The target is ICEBs1 excisionase, from Eubacteriales.

Target sequence: MDDKVSVKTKEDYPIILTPSHVAEIMGCCSTSATKYINEANLELKRRGLLVNIIKNARIPRDRFFEIYGI

Starting binder sequence: SRIERLIAKLRKVRKSLSKDLQDDVDSTINIVEQLEESDPEAQRIMRELEELVRAIEAGELSDKEIERRLGILYARAFDTALEAGERRLAAMMQ

Every structure and outcome here comes from computed predictions of the interface, and no affinity has been measured.

Does S27A weaken or strengthen predicted binding to the target? Neither; it is steady, and the starting sequence remains the working design. Ser27, in the binder's helix 2, rests against the target's Arg58, and alanine does the same, so the hydroxyl appears dispensable.

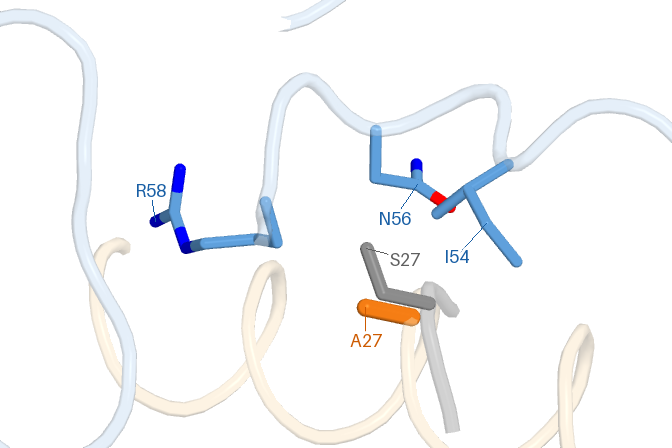
S27A beside the target's Ile54, Asn56 and Arg58, with the old side chain in gray, the new one in orange and target residues in blue. These views use one predicted model apiece and draw its polar contacts as dashes; the text follows the consensus of the predictions, so the two can differ.

Would the A75G/F78Y/L89V variant hurt the binder's modelled grip? Yes, it would weaken it, and the variant is dropped. All three changes lie in helix 4. Gly75 largely gives up alanine's contact with the target's Pro60, and Val89 keeps the target's Gly48 but loses Leu49. Tyr78 retains phenylalanine's packing and adds a hydrogen bond to the target's Asn41. Lost nonpolar contact may outweigh that bond, though no change is tested alone.

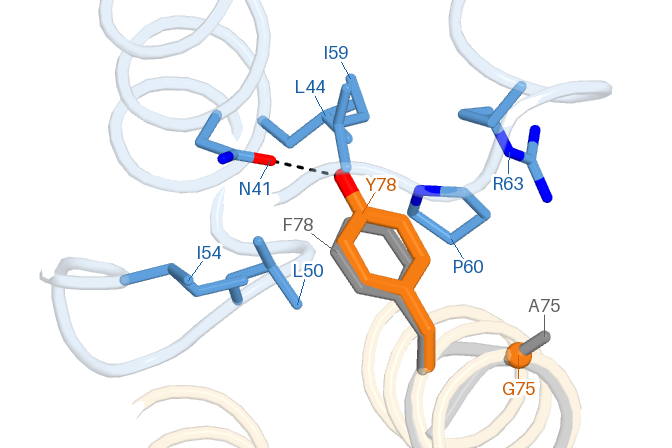
F78Y and A75G near the target's Asn41, Leu44, Pro60 and Arg63.

Which direction does the predicted affinity move with Q34E/D79S/G85A? Sharply downward, and the model cannot place the binder reliably. In the working design, Gln34 in helix 2 hydrogen-bonds to the backbone of the target's Val51 and Asn52. In helix 4, Asp79 forms a salt bridge with the target's Arg63, and Gly85 grazes its Gly48 and Leu49. Losing an amide donor, losing a charge or crowding a tight spot could each be responsible.

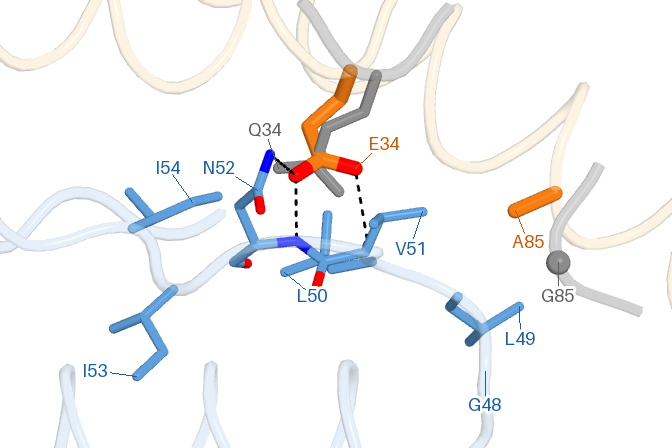
Q34E and G85A along the target's stretch from Gly48 to Ile54.

Would F78D be a predicted gain or loss for binding? A large loss, leaving no dependable model of the complex. The binder's Phe78 lies against the target's Leu44, Pro60 and Arg63. Aspartate is short, charged and costly to bury, so this result suggests that the ring is a hydrophobic anchor.

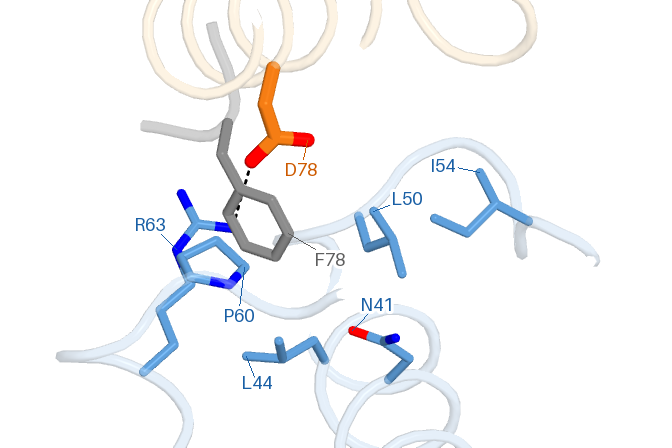
F78D among the target's Leu44, Leu50, Pro60 and Arg63.

Does D23L/S27A/N30Q weaken or strengthen computed binding? Neither, so the working design stands. Along helix 2, Leu23 replaces a salt bridge to the target's Arg58 with packing, and Ala27 still touches that arginine. Gln30 preserves asparagine's hydrogen bond to the backbone of the target's Lys55, while also reaching Ile54 and Asn56. Either the salt bridge matters little or the new contacts offset it.

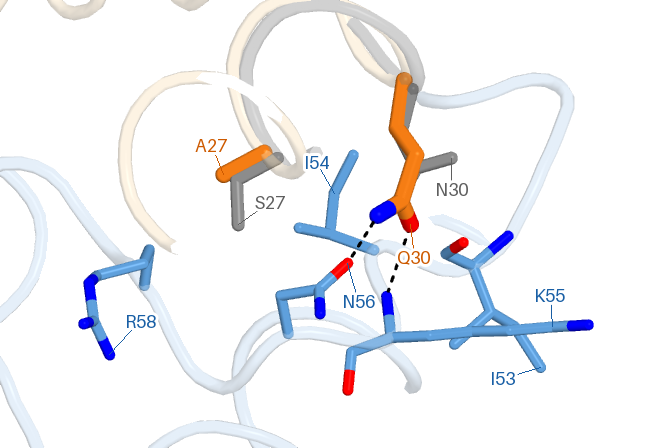
N30Q and S27A facing the target's Ile54, Lys55, Asn56 and Arg58.

Would the Q34T variant hurt the binder's predicted grip? No, binding should hold steady, and the change is not kept. Threonine still touches the target's Val51 and Asn52, but lacks glutamine's backbone hydrogen bonds and its contact with Leu50. The binder's Asn30 and Glu33 pick up hydrogen bonds to Asn52, which may compensate.

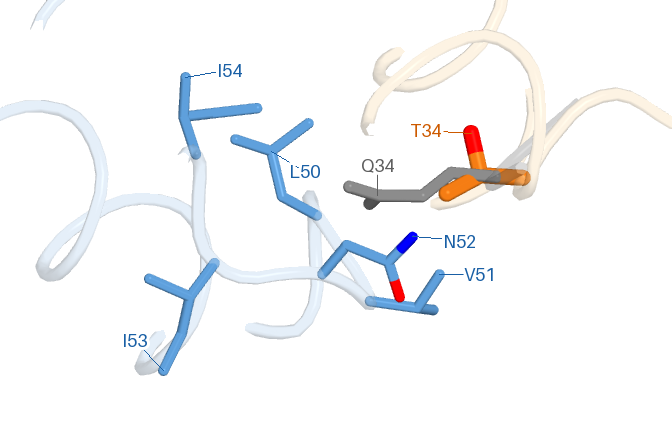
Q34T next to the target's Leu50, Val51 and Asn52.

Which direction does the modelled affinity move with D24Y? Downward. Asp24, in helix 2, forms a salt bridge with the target's Arg58, whereas tyrosine lies against Arg58 and Ile16 without pairing charges. The binder's Tyr74 and Ala75 also lose contact with the target's Pro60. Added bulk seems a poor substitute for the acid.

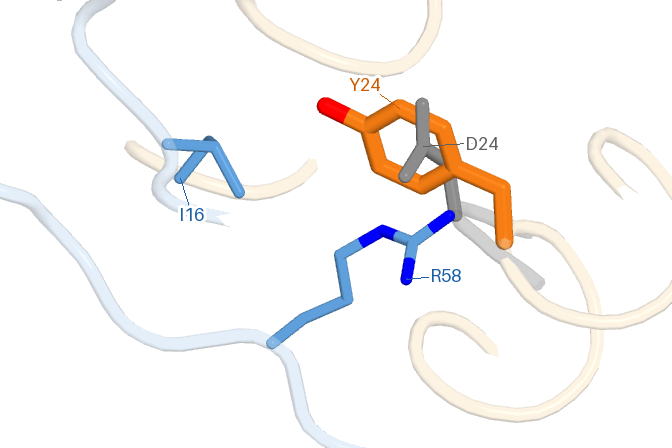
D24Y with the target's Ile16 and Arg58.

Would G71H be a gain or a loss for predicted binding? A gain, and it enters the working design. Gly71, in helix 4, has no side chain and only brushes the target's Ile15 and Ile16. Histidine sets a ring against Ile16, probably filling unused space, although the binder's Ala75 loses contact with the target's Pro60.

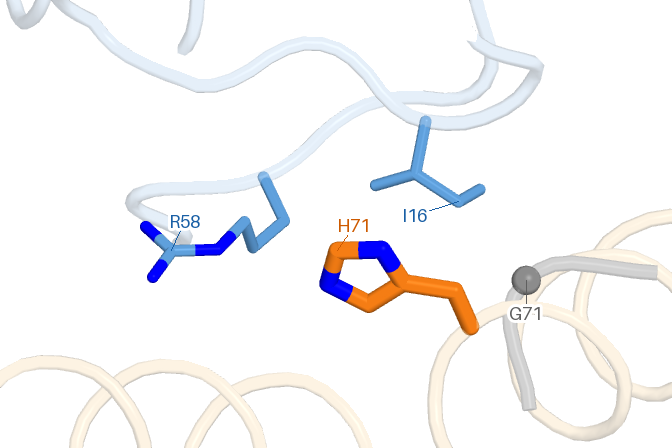
G71H near the target's Ile16 and Arg58.

Does L82I weaken or strengthen modelled binding? It strengthens it, and is carried forward with His71. Leu82, in helix 4, contacts the target's Leu49, Leu50 and Arg63. Isoleucine keeps these and reaches Leu44 as well, suggesting that its branching fits the leucine-rich patch more closely.

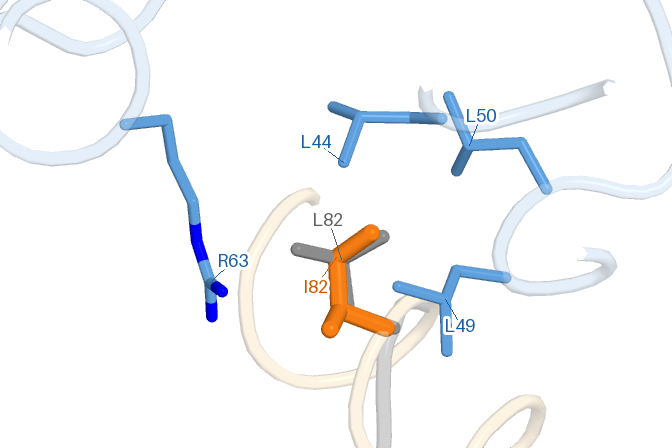
L82I among the target's Leu44, Leu49, Leu50 and Arg63.

Would the D23N variant hurt the binder's computed grip? No, binding should hold steady, and the working design is unchanged. In the current model, the binder's Asp23 only skims the target's Asn56 and Arg58, as does asparagine. With so little contact, the charge apparently contributes little.

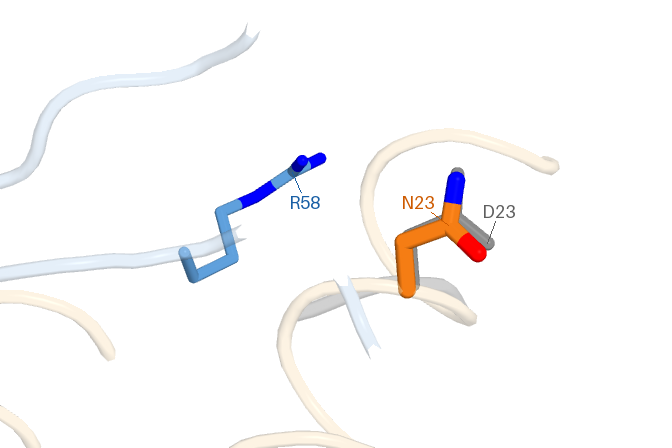
D23N near the target's Arg58.

Which direction does the predicted affinity move with S27H? Downward. Where the binder's serine touches only the target's Arg58, histidine spreads across Ile54, Asn56, Ala57 and Arg58 and hydrogen-bonds to the backbone of Lys55 and Asn56. However, the binder's Tyr74 loses its hydrogen bond to the Arg58 backbone, and its Gln34 loses packing against the target's Leu50 and Asn52. The larger side chain may be displacing more useful contacts.

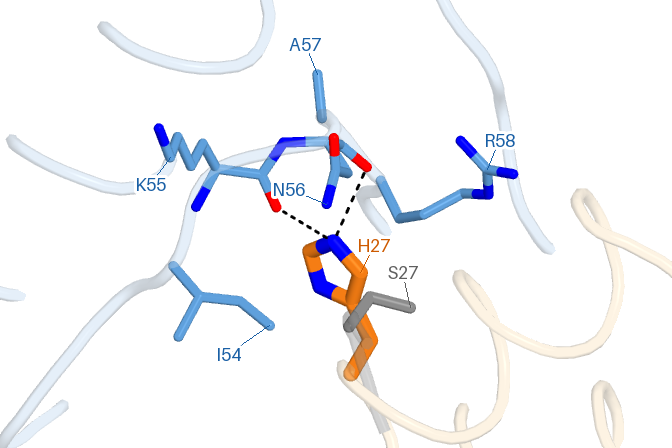
S27H along the target's loop from Ile54 to Arg58.

Would A81E be a predicted gain or loss for binding? A large loss. Ala81, in helix 4, sits just at the edge of the target's Leu49 and Leu50. Glutamate presses onto Leu50, probably at the cost of placing a charge against a nonpolar surface. The binder's Gln34 and Phe78 also lose contact with the target's Leu50 and Ile54, respectively.

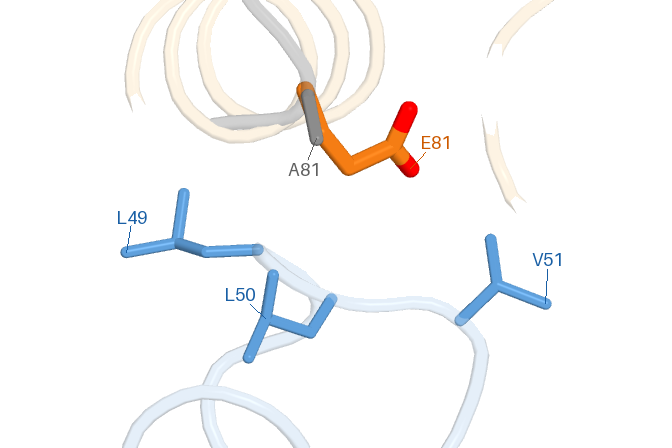
A81E beside the target's Leu49, Leu50 and Val51.

Does D79P weaken or strengthen computed binding? It weakens it greatly. Proline removes the salt bridge to the target's Arg63 and makes no lasting target contact. The binder's Ile82 also leaves Arg63, and its Tyr74 loses the hydrogen bond to the target's Arg58 backbone. Proline may distort helix 4, so the lost charge need not be the whole explanation.

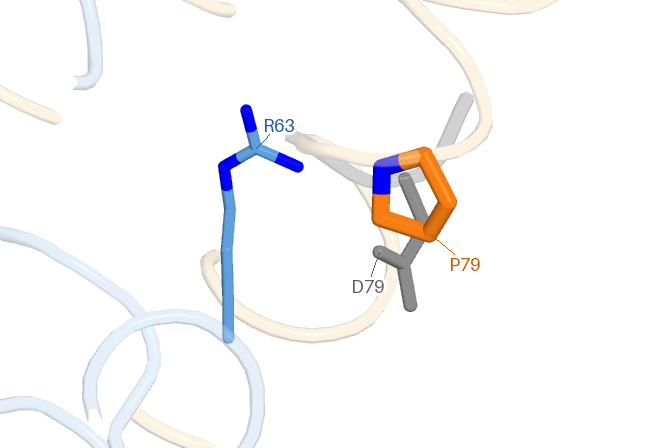
D79P opposite the target's Arg63.

Would the D24Y/I31L/I82E variant hurt the binder's predicted grip? Yes, severely, and no reliable binding arrangement emerges. Tyr24 removes the salt bridge to the target's Arg58, a change already unfavorable alone. Leu31 alters a helix 2 residue lightly touching the target's Leu50 and Ile54, and Glu82 brings charge to a position that faced the target's leucines. That last mismatch is a plausible cause, but it is not isolated.

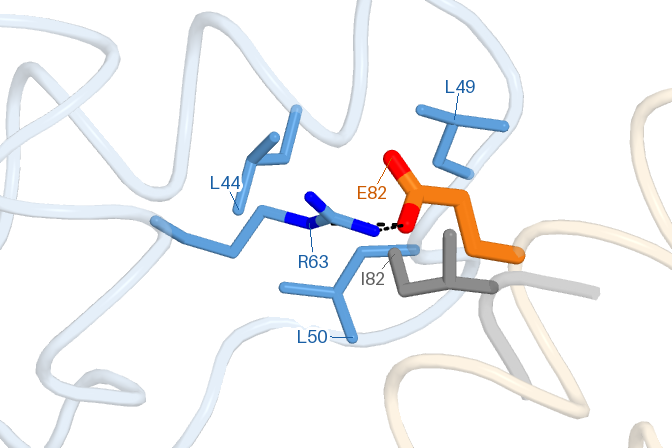
I82E facing the target's Leu44, Leu49, Leu50 and Arg63.

Which direction does the computed affinity move with E86K/R88V/L89F? Steeply downward. Near the end of helix 4, Lys86 leans on the target's Leu49, which glutamate only grazed. Val88 loses arginine's light contacts with the target's Gly48, Leu49 and Val51, while Phe89 gives up leucine's hold on Leu49 and merely brushes Arg47. The binder's Ile82 also loses the target's Leu44. This end of the helix seems to sit less well, though the blame cannot be divided.

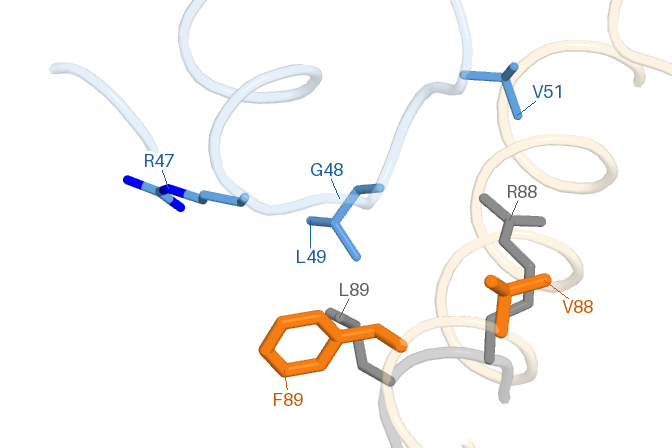
L89F and R88V near the target's Arg47, Gly48, Leu49 and Val51.

Would D23N/A81V/E86K be a gain or a loss for modelled binding? A gain, and all three join the working design. The binder's Asn23 now hydrogen-bonds to the target's Asn56. Val81 rests on the target's Leu50, which alanine scarcely reached, and the binder's Phe78 gains that contact too. Lys86 replaces a glutamate that grazed the target's Leu49 and lies near the like-charged Arg63, normally a drawback. Since D23N alone was neutral, valine's nonpolar packing is an appealing but unproven explanation.

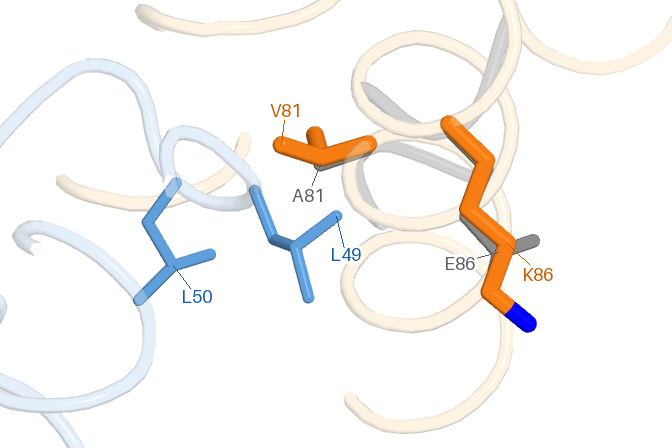
A81V and E86K beside the target's Leu49 and Leu50.

Does S27A/V53A/L70I weaken or strengthen predicted binding? It weakens it, and the variant is set aside. Ala27 keeps serine's contact with the target's Arg58. The binder's positions 53, in helix 3, and 70, in helix 4, make no stable target contact before or after, although its Asn30 slips off the target's Ile54. The contacts explain little here; with S27A neutral earlier, altered packing within the binder is a possibility.

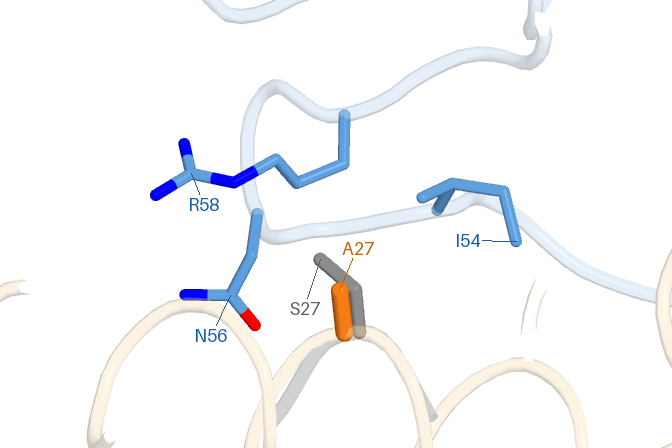
S27A near the target's Ile54, Asn56 and Arg58.

Would the N30T variant hurt the binder's modelled grip? Yes, it would weaken binding. The binder's Asn30 lies against the target's Ile54 and Lys55 and hydrogen-bonds to the Lys55 backbone, whereas threonine retains only Ile54. Glutamine kept that bond in an earlier neutral trial, so an amide with enough reach appears useful.

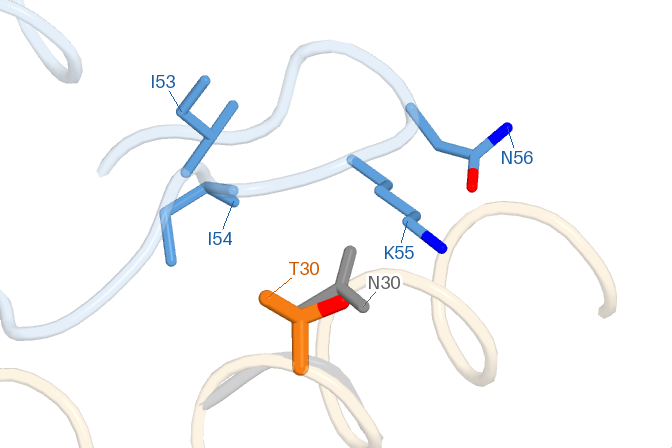
N30T alongside the target's Ile54, Lys55 and Asn56.

Which direction does the predicted affinity move with I31V? Downward, so isoleucine stays. The binder's Ile31 sits against the target's Ile54. Valine, one carbon smaller, hardly reaches it and probably leaves a gap in the hydrophobic contact.

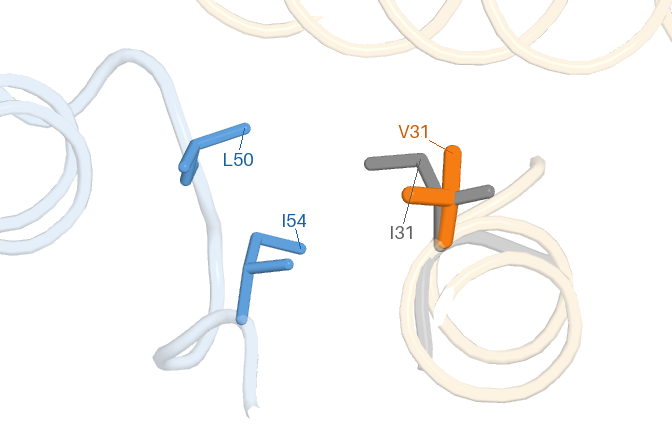
I31V near the target's Leu50 and Ile54.

The best design overall carries D23N/G71H/A81V/L82I/E86K. It is predicted to bind far better than the start, and its interface is modelled with confidence.

Final binder sequence: SRIERLIAKLRKVRKSLSKDLQNDVDSTINIVEQLEESDPEAQRIMRELEELVRAIEAGELSDKEIERRLHILYARAFDTVIEAGKRRLAAMMQ

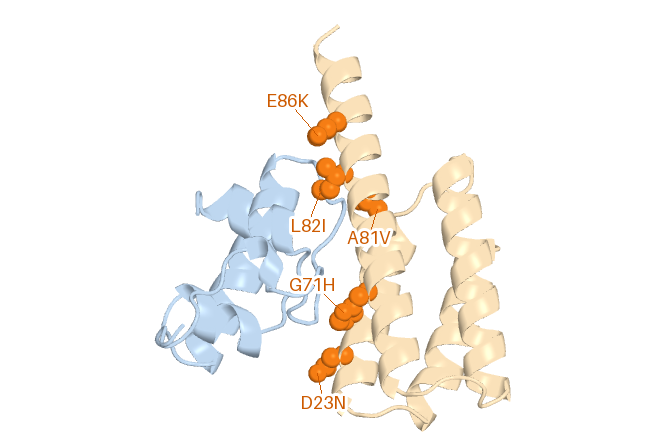
The whole final complex, with the target in pale blue, the binder in pale orange and side chains that differ from the start as orange spheres.

The predictions favor a binder whose helix 4 covers the target's Leu44, Leu49, Leu50 and Pro60 with nonpolar side chains: an aromatic ring at 78, isoleucine at 82 and probably valine at 81. Nearby, the binder's His71 covers the target's Ile15 and Ile16, its Tyr74 hydrogen-bonds to the backbone of the target's Arg58, and its Asp79 pairs with the target's Arg63.

On the binder's helix 2, they favor an acid at 24 for the target's Arg58, a small residue at 27, an amide at 30 for the backbone of the target's Lys55, and isoleucine at 31 against the target's Ile54. Binder position 23 is tolerant and 34 accepts threonine, while Lys86 has no demonstrated benefit of its own. The predictions disfavor acids at 78, 81 and probably 82, proline at 79, bulky rings at 24 or 27, and trimming the side chains at 30 or 31, as well as new contacts that come at the expense of well-fitted ones.